The target is the YopX protein domain-containing protein from Clostridium.

Target sequence: MISFKTMWEDVSGLITREEIDDIEIIEKYKDGFVVRHSEGNCFVNKNDFIDVWCNILYFKEMPKNQIFNGPRESFKYVYAVMKNLPYIKDNAEVIRLVE

Starting nanobody, numbered sequentially along the chain: QVQLQESGGGLVQPGGSLRLSCAASGFTDDDYLEYWVRQAPEKGLEWVSTIGPYSGITYYKDSVKGRFTVSRDNAKNTLYLQMNSLKPEDAAQYYCAKKRIENLPFSPDQTDADYRGQGTQVTVSS

Predicted starting complex, target first:
């Protein structure tokens, strides 16, 4: 069983070790990080991760349509980070937990 | 001492409406996921609805989607469940629940909670 606390610590580790290739993280904070973007930098909040985590909790997966066409611009950055976690499976349609 | 107190249950006819309330007191932080569960006689706990703590995104069991609405009044520290078009199968003891966000598991038991109130009874008579 993996808690949100453990996942957030793993995310912090990925950022510190620079193991996230798809986005440029330029600052790291306790409760989020800043991503460089051509139209202005974007702050990605820990709360955005909680929203995605809740979706996976209730539906066992998060559809990529909801990530890229969903209510929050930040969800694509959450995806770019989460797909590097060993317990997250990333395929063409969804992200989900490894069974 | 933390406390969750449900109210608003009662007896209604099929097709009727009720609004359940859950007043929270004594909680010193906001890092909880809040949701409703219910239990019918001789049945286990069943998840009903959840509201996300930050985005306000709502989640519903398929059988109540379109009929039930979960909401929160942060000023009153109160969670609500508006129940419309009530059916006999909705009759149950309804509980509000809180789970610390840090402890949200990937192996979801959608009825698992750190805190749960004593419940309020909803009865739907023919």
């Amino acid at each position: 069983m993996i808690s949100f606390k453990t996942m957030w610590e793993d995310v912090s580790g990925l950022i510190t070790r620079e193991e996230i290739d798809d986005i440029e993280i330029i600052e790291k904070y306790k409760d989020g990080f800043v991503v460089r973007h051509s139209e202005g930098n974007c702050f990605v909040n820990k709360n955005d991760f909680i929203d995605v985590w809740c979706n996976i909790l209730y539906f066992k997966e998060m559809p990529k349509n909801q990530i890229f066409n969903g209510p929050r611009e930040s969800f694509k950055y959450v995806y770019a980070v989460m797909k590097n976690l060993p317990y997250i499976k990333d395929n063409a349609e969804v992200i989900r937990l490894v069974e | 001492q933390v406390q969750l107190q449900e109210s608003g249950g009662g007896l209604v006819q099929p097709g009727g409406s009720l609004r359940l309330s859950c007043a929270a007191s004594g909680f010193t932080d906001d890092d909880y996921l809040e949701y409703w569960v219910r239990q019918a006689p001789e049945k286990g706990l069943e998840w009903v609805s959840t509201i996300g703590p930050y985005s306000g995104i709502t989640y519903y069991k398929d059988s109540v989607k379109g009929r039930f609405t979960v909401s929160r009044d942060n000023a009153k520290n109160t969670l609500y469940l508006q129940m419309n078009s009530l059916k006999p199968e909705d009759a149950a003891q309804y509980y509000c629940a809180k789970k610390r966000i840090e402890n949200l598991p990937f192996s979801p038991d959608q009825t698992d909670a750190d805190y749960r109130g004593q419940g309020t009874q909803v009865t739907v008579s023919s």

All structures and binding effects described here are computed, not measured.

## Candidate 1: position 111

Changing binder threonine 111 to valine makes predicted affinity fall sharply against the starting design, our initial reference. This CDR3 threonine has no stable target contact, yet replacing its hydroxyl with a methyl leaves no reliably modelled complex. The contacts do not explain the loss.

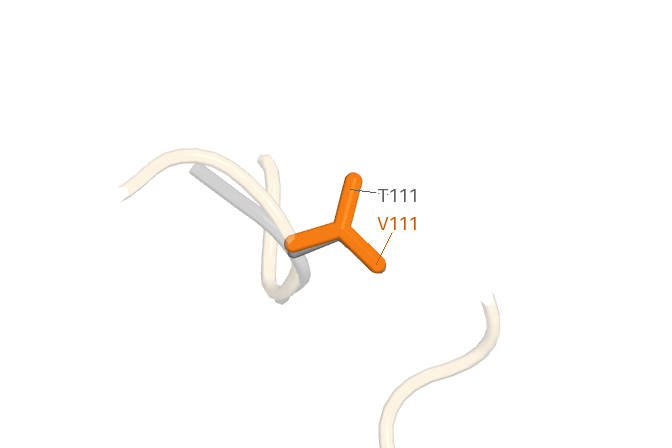
Threonine 111 to valine, with the old side chain gray and the new one orange; target residues, blue in close-ups, are too distant to appear. In every panel, a dashed line is a polar contact in that particular model; some don't hold up in repeat predictions, and the text doesn't count them.

## Candidate 2: positions 54 and 101

With tyrosine 54 to asparagine and isoleucine 101 to valine, the binder scores far below the reference. Both original side chains rest against target Ile50, and the tyrosine also meets target Asn47. The smaller replacements may cover this patch poorly, but the candidate cannot be placed with confidence.

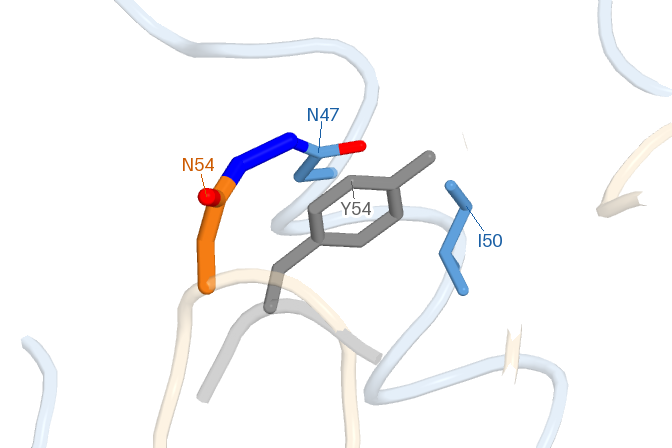
Tyrosine 54 to asparagine, beside target Asn47 and Ile50.

## Candidate 3: positions 50 and 54

Pairing threonine 50 to tryptophan with tyrosine 54 to asparagine is computed to be highly unfavorable. Binder Thr50 hydrogen-bonds to target Tyr58, where tryptophan may be too bulky. Again no dependable pose emerges, which casts suspicion on the shared asparagine without isolating it.

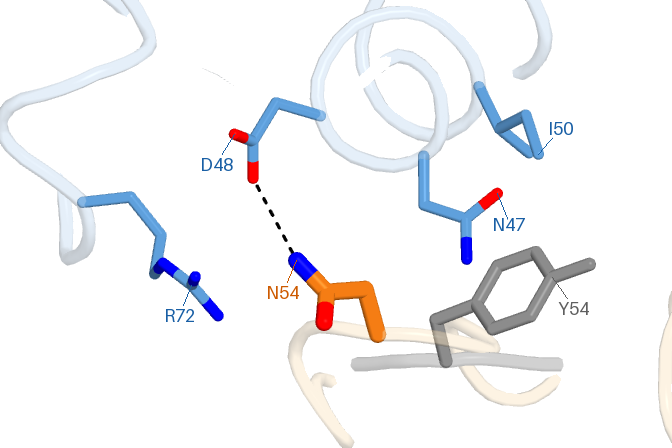
Tyrosine 54 to asparagine, near target Asn47, Asp48, Ile50 and Arg72.

## Candidate 4: positions 52, 99 and 110

Glycine 52 to methionine, lysine 99 to isoleucine and glutamine 110 to arginine together raise predicted affinity. Where glycine made no lasting contact, binder Met52 lies against target Cys54, Asn55 and Phe59. Binder Arg110 keeps glutamine's contact with target Tyr58, adds hydrogen bonding to its backbone and reaches target Phe59. The isoleucine has no steady partner.

Fuller coverage around target Phe59 plausibly helps, though the credit cannot be divided. This candidate becomes the reference.

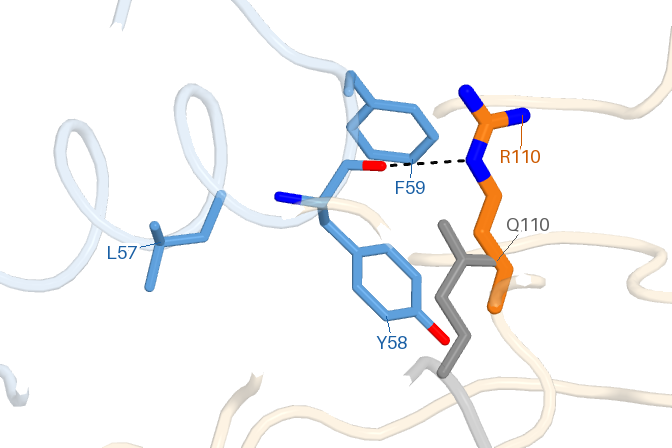
Glutamine 110 to arginine, with target Leu57, Tyr58 and Phe59.

## Candidate 5: position 52

On changing methionine 52 to asparagine, computed binding goes down. The shorter, polar side chain trades packing against target Cys54, Asn55 and Phe59 for a hydrogen bond to target Asp51, and the binder shifts. The new bond apparently does not repay the lost nonpolar contact.

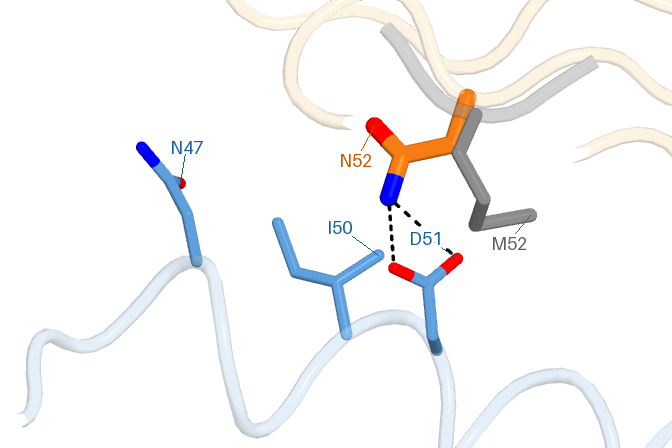
Methionine 52 to asparagine near target Asn47, Ile50 and Asp51, with the old binder overlaid on the new pose.

## Candidate 6: positions 100 and 106

The candidate carrying arginine 100 to asparagine and phenylalanine 106 to arginine is expected to be a stronger binder. Position 100 has no stable contact either way. Binder Arg106 keeps the ring's contacts with target Met1 and Leu97, gives up Leu57 and Glu99, and hydrogen-bonds to the backbone of target Val98. Binder Glu102 also gains packing and a hydrogen bond with target Phe4, so the benefit may be partly indirect. Both substitutions enter the reference.

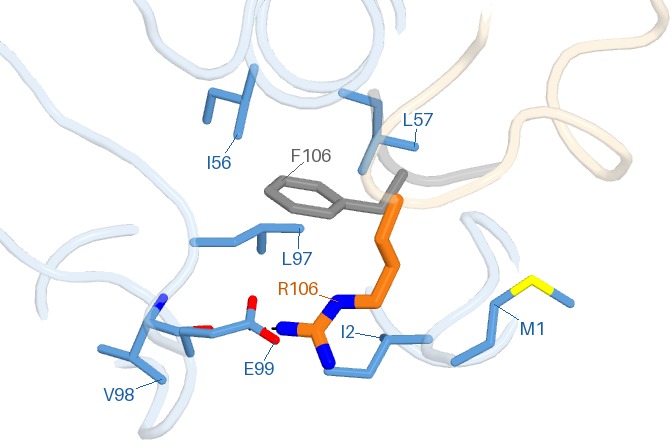
Phenylalanine 106 to arginine, among target residues including Met1, Leu97 and Val98.

## Candidate 7: positions 54 and 101

Combining tyrosine 54 to tryptophan with isoleucine 101 to glutamate lowers predicted affinity steeply. The tryptophan still touches target Asn47 but loses Ile50 and the hydrogen bond to Arg72. Binder Ile101 nestles among target Phe4, Ile50 and Cys54, whereas glutamate retains only Ile50. A charge probably suits this nonpolar patch badly, although either substitution could be responsible.

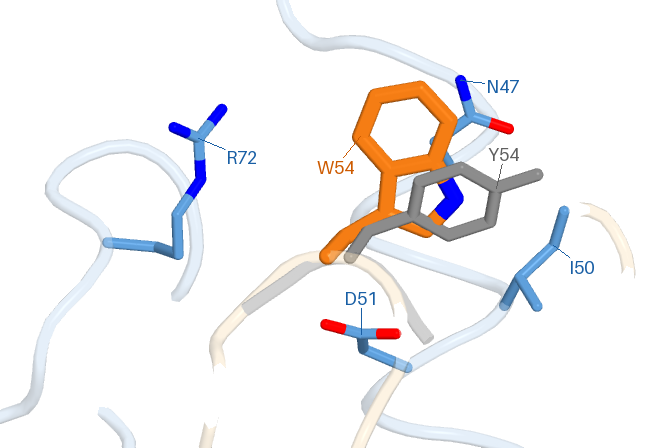
Tyrosine 54 to tryptophan, with target Asn47, Ile50, Asp51 and Arg72.

## Candidate 8: positions 29 and 52

Aspartate 29 to phenylalanine plus methionine 52 to leucine leaves computed binding about level. Neither residue at 29 engages the target steadily. The leucine keeps target Asn55 and exchanges Cys54 and Phe59 for Asp51. Another aliphatic side chain thus seems tolerable, unless the substitutions offset each other. Neither is kept.

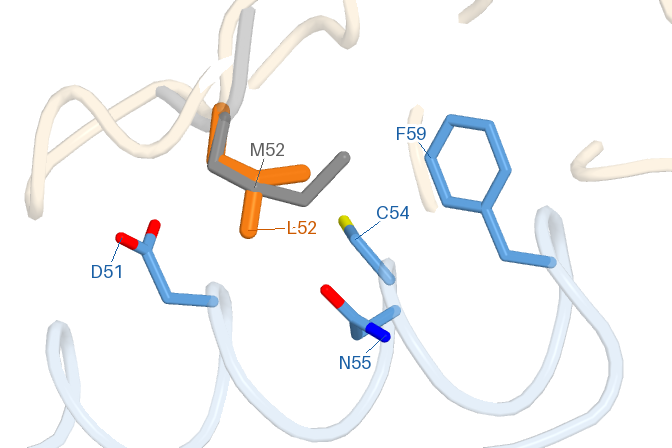
Methionine 52 to leucine, beside target Asp51, Cys54, Asn55 and Phe59.

## Candidate 9: position 104

Leucine 104 to tryptophan is computed to be favorable. The leucine touches target Cys54, Leu57 and Tyr58, all on one helix. The broader indole keeps Leu57 and spans to target Met1, Ile2 and Leu97, probably burying more nonpolar surface. Meanwhile binder Ile99 and Asn103 pick up contacts with target Tyr58. The tryptophan is carried forward.

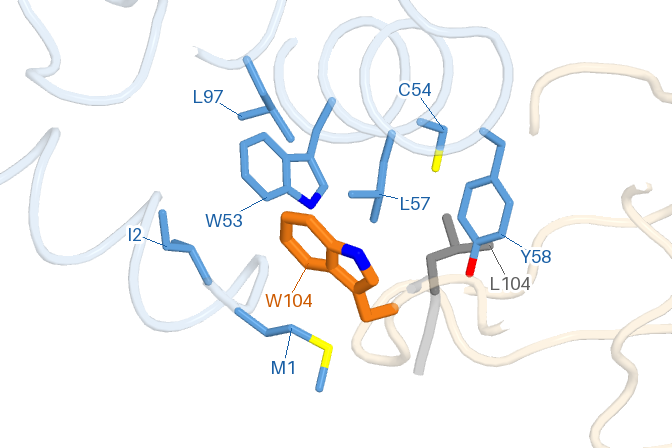
Leucine 104 to tryptophan, with target residues including Met1, Ile2, Leu57 and Leu97.

## Candidate 10: position 104

Tryptophan 104 to valine scores below the new reference. Of the indole's partners, valine reaches only target Leu57. Together with the leucine result, this suggests that the site rewards size as well as hydrophobicity.

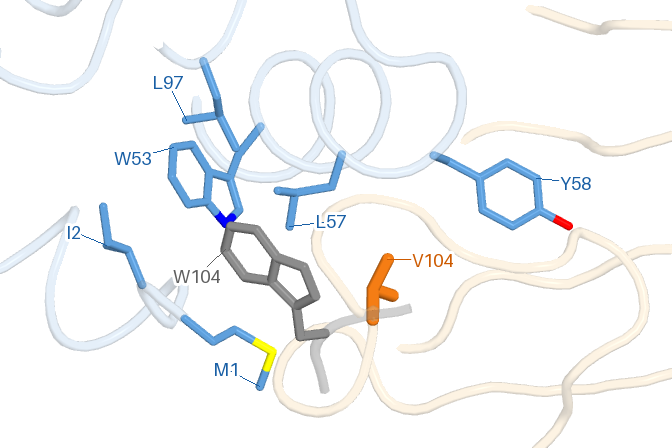
Tryptophan 104 to valine, with target residues including Met1, Ile2, Leu57 and Leu97.

## Candidate 11: positions 57 and 102

With isoleucine 57 to leucine and glutamate 102 to phenylalanine, predicted affinity falls a long way. Either residue at 57 touches target Pro71. Binder Glu102, however, hydrogen-bonds to the backbone of target Phe4 and Lys5, while phenylalanine merely leans on Phe4. Losing those bonds is the likelier cause.

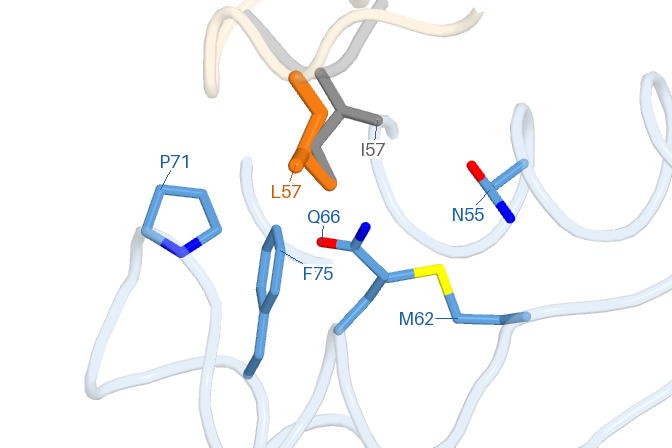
Isoleucine 57 to leucine, near target Asn55, Met62, Gln66, Pro71 and Phe75.

## Candidate 12: position 55

Serine 55 to threonine is expected to give a much weaker binder. Threonine preserves the hydrogen bonds to target Asp51 and the contact with Phe75, and even adds target Arg72. Its extra methyl might strain a tight fit, but the contacts offer no clear explanation.

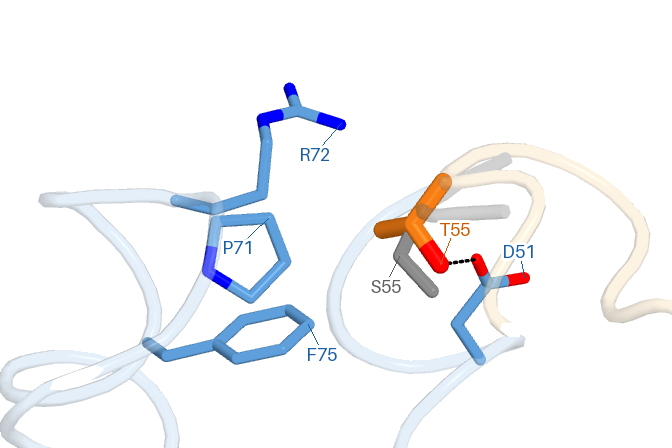
Serine 55 to threonine, with target Asp51, Pro71, Arg72 and Phe75.

## Candidate 13: positions 53, 55 and 56

Proline 53 to alanine, serine 55 to arginine and glycine 56 to lysine send computed binding far down. In the reference, the proline and glycine only graze the target, while the serine bonds to target Asp51. No trustworthy pose is found, despite positive charges that might complement that aspartate. Crowding or an altered CDR2 shape could be the reason.

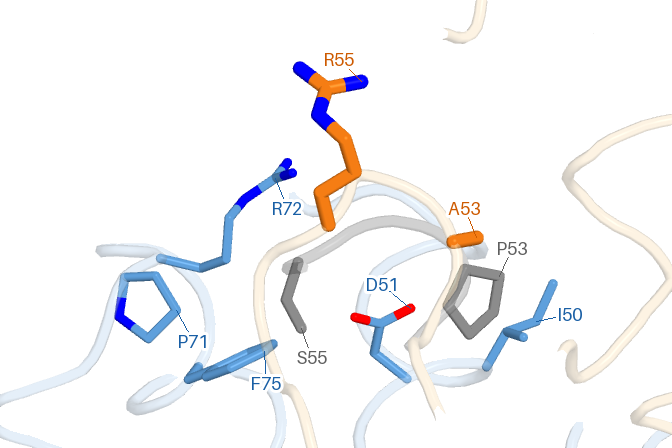
Serine 55 to arginine and proline 53 to alanine, overlaid on the earlier pose near target Ile50, Asp51, Pro71, Arg72 and Phe75.

## Candidate 14: position 102

Glutamate 102 to histidine scores far below the reference. Like phenylalanine, histidine touches target Phe4 but lacks the bonds to the Phe4 and Lys5 backbone. Made alone, this substitution strengthens the inference that the carboxylate matters as an acceptor for backbone amides.

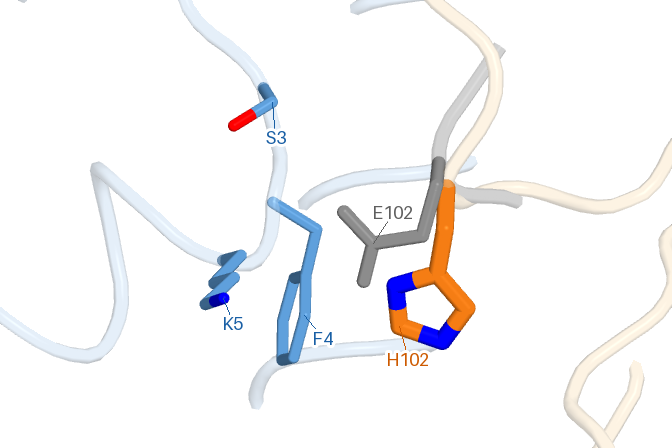
Glutamate 102 to histidine, beside target Ser3, Phe4 and Lys5.

## Candidate 15: position 33

Leucine 33 to isoleucine is computed to be strongly unfavorable. This CDR1 residue keeps its contact with target Tyr58 and adds Cys54, so lost contacts are not the explanation. Branching closer to the backbone may fit poorly here.

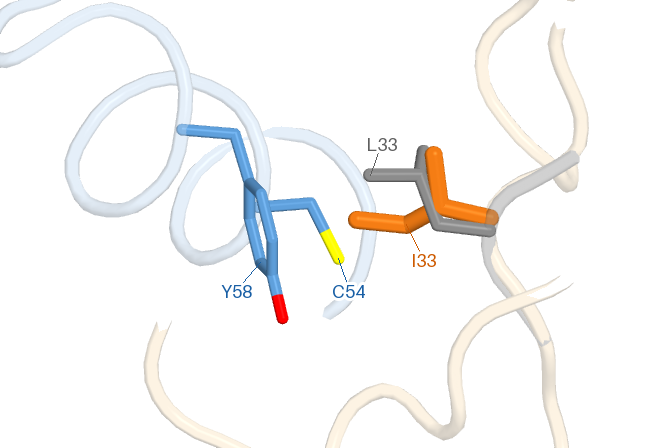
Leucine 33 to isoleucine, with target Cys54 and Tyr58.

## Candidate 16: position 52

After changing methionine 52 to histidine, predicted affinity drops sharply. The ring meets only target Asp51, abandoning Cys54, Asn55 and Phe59, and binder Ser55 loses target Phe75. As with asparagine, a polar group seems a poor replacement for a flexible, nonpolar chain.

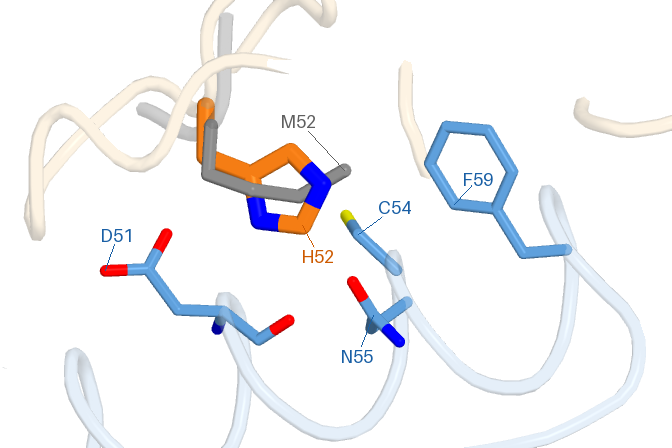
Methionine 52 to histidine, near target Asp51, Cys54, Asn55 and Phe59.

## Candidate 17: positions 53, 55 and 99

Proline 53 to leucine, serine 55 to lysine and isoleucine 99 to glutamate yield a binder expected to be far weaker. Its placement is uncertain, so only the old contacts offer clues. The substitutions remove the hydroxyl that bonds to target Asp51, put a charge where isoleucine meets target Tyr58, and replace a loop-stiffening proline. Any of these could contribute.

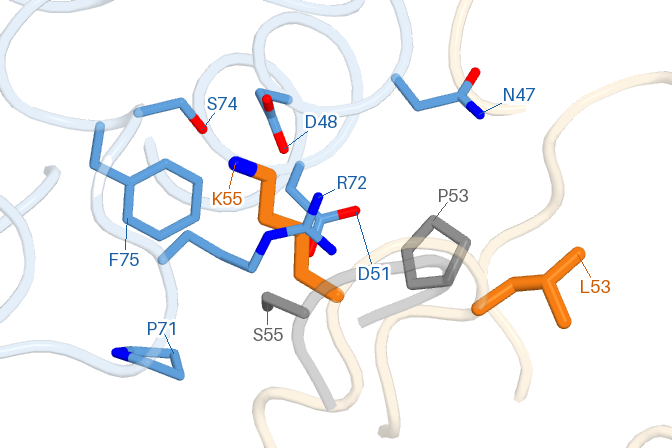
Serine 55 to lysine and proline 53 to leucine, overlaid on the earlier pose near target residues including Asp51, Arg72 and Phe75.

## What the predictions favor

The best design is candidate 9, with predicted affinity far above the start and a confidently modelled interface. Its new residues are Met52, Ile99, Asn100, Trp104, Arg106 and Arg110.

Final sequence: QVQLQESGGGLVQPGGSLRLSCAASGFTDDDYLEYWVRQAPEKGLEWVSTIMPYSGITYYKDSVKGRFTVSRDNAKNTLYLQMNSLKPEDAAQYYCAKINIENWPRSPDRTDADYRGQGTQVTVSS

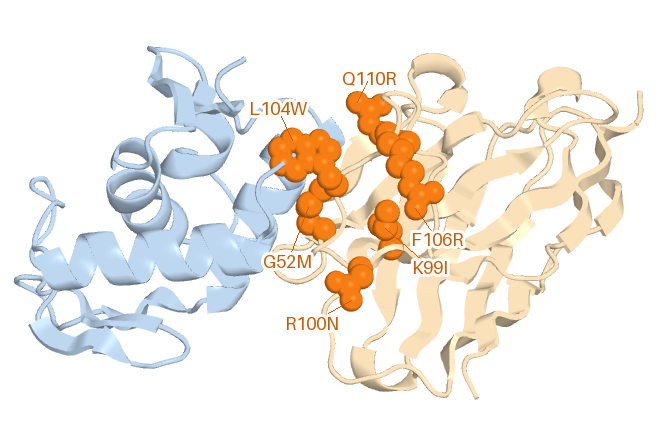
The final complex, with the target pale blue, the binder pale orange and side chains that differ from the start as orange spheres.

The predictions favor broad nonpolar coverage of the target surface from Ile50 to Phe59. Binder position 52 suits methionine, or perhaps leucine, and position 104 prefers a large aromatic that reaches target Met1, Ile2 and Leu97. Binder Leu33 and Ile99 cover target Tyr58, while binder Tyr54 and Ile101 cover target Ile50, though only Leu33 among these is tested alone.

Polar anchors complete the interface: a small serine at binder position 55 for target Asp51, glutamate at 102 for the backbone of target Phe4 and Lys5, and arginine at 110 for the backbone of target Tyr58. The individual worth of that arginine is unresolved, as is that of binder Asn100 and Arg106, which have no steady contact in the final model.

The computed results argue against polar residues at binder position 52, small ones at 104, rings at 102 and anything larger than serine at 55. They also urge caution with charges at 99 and 101, and with seemingly conservative substitutions at 33 and 111.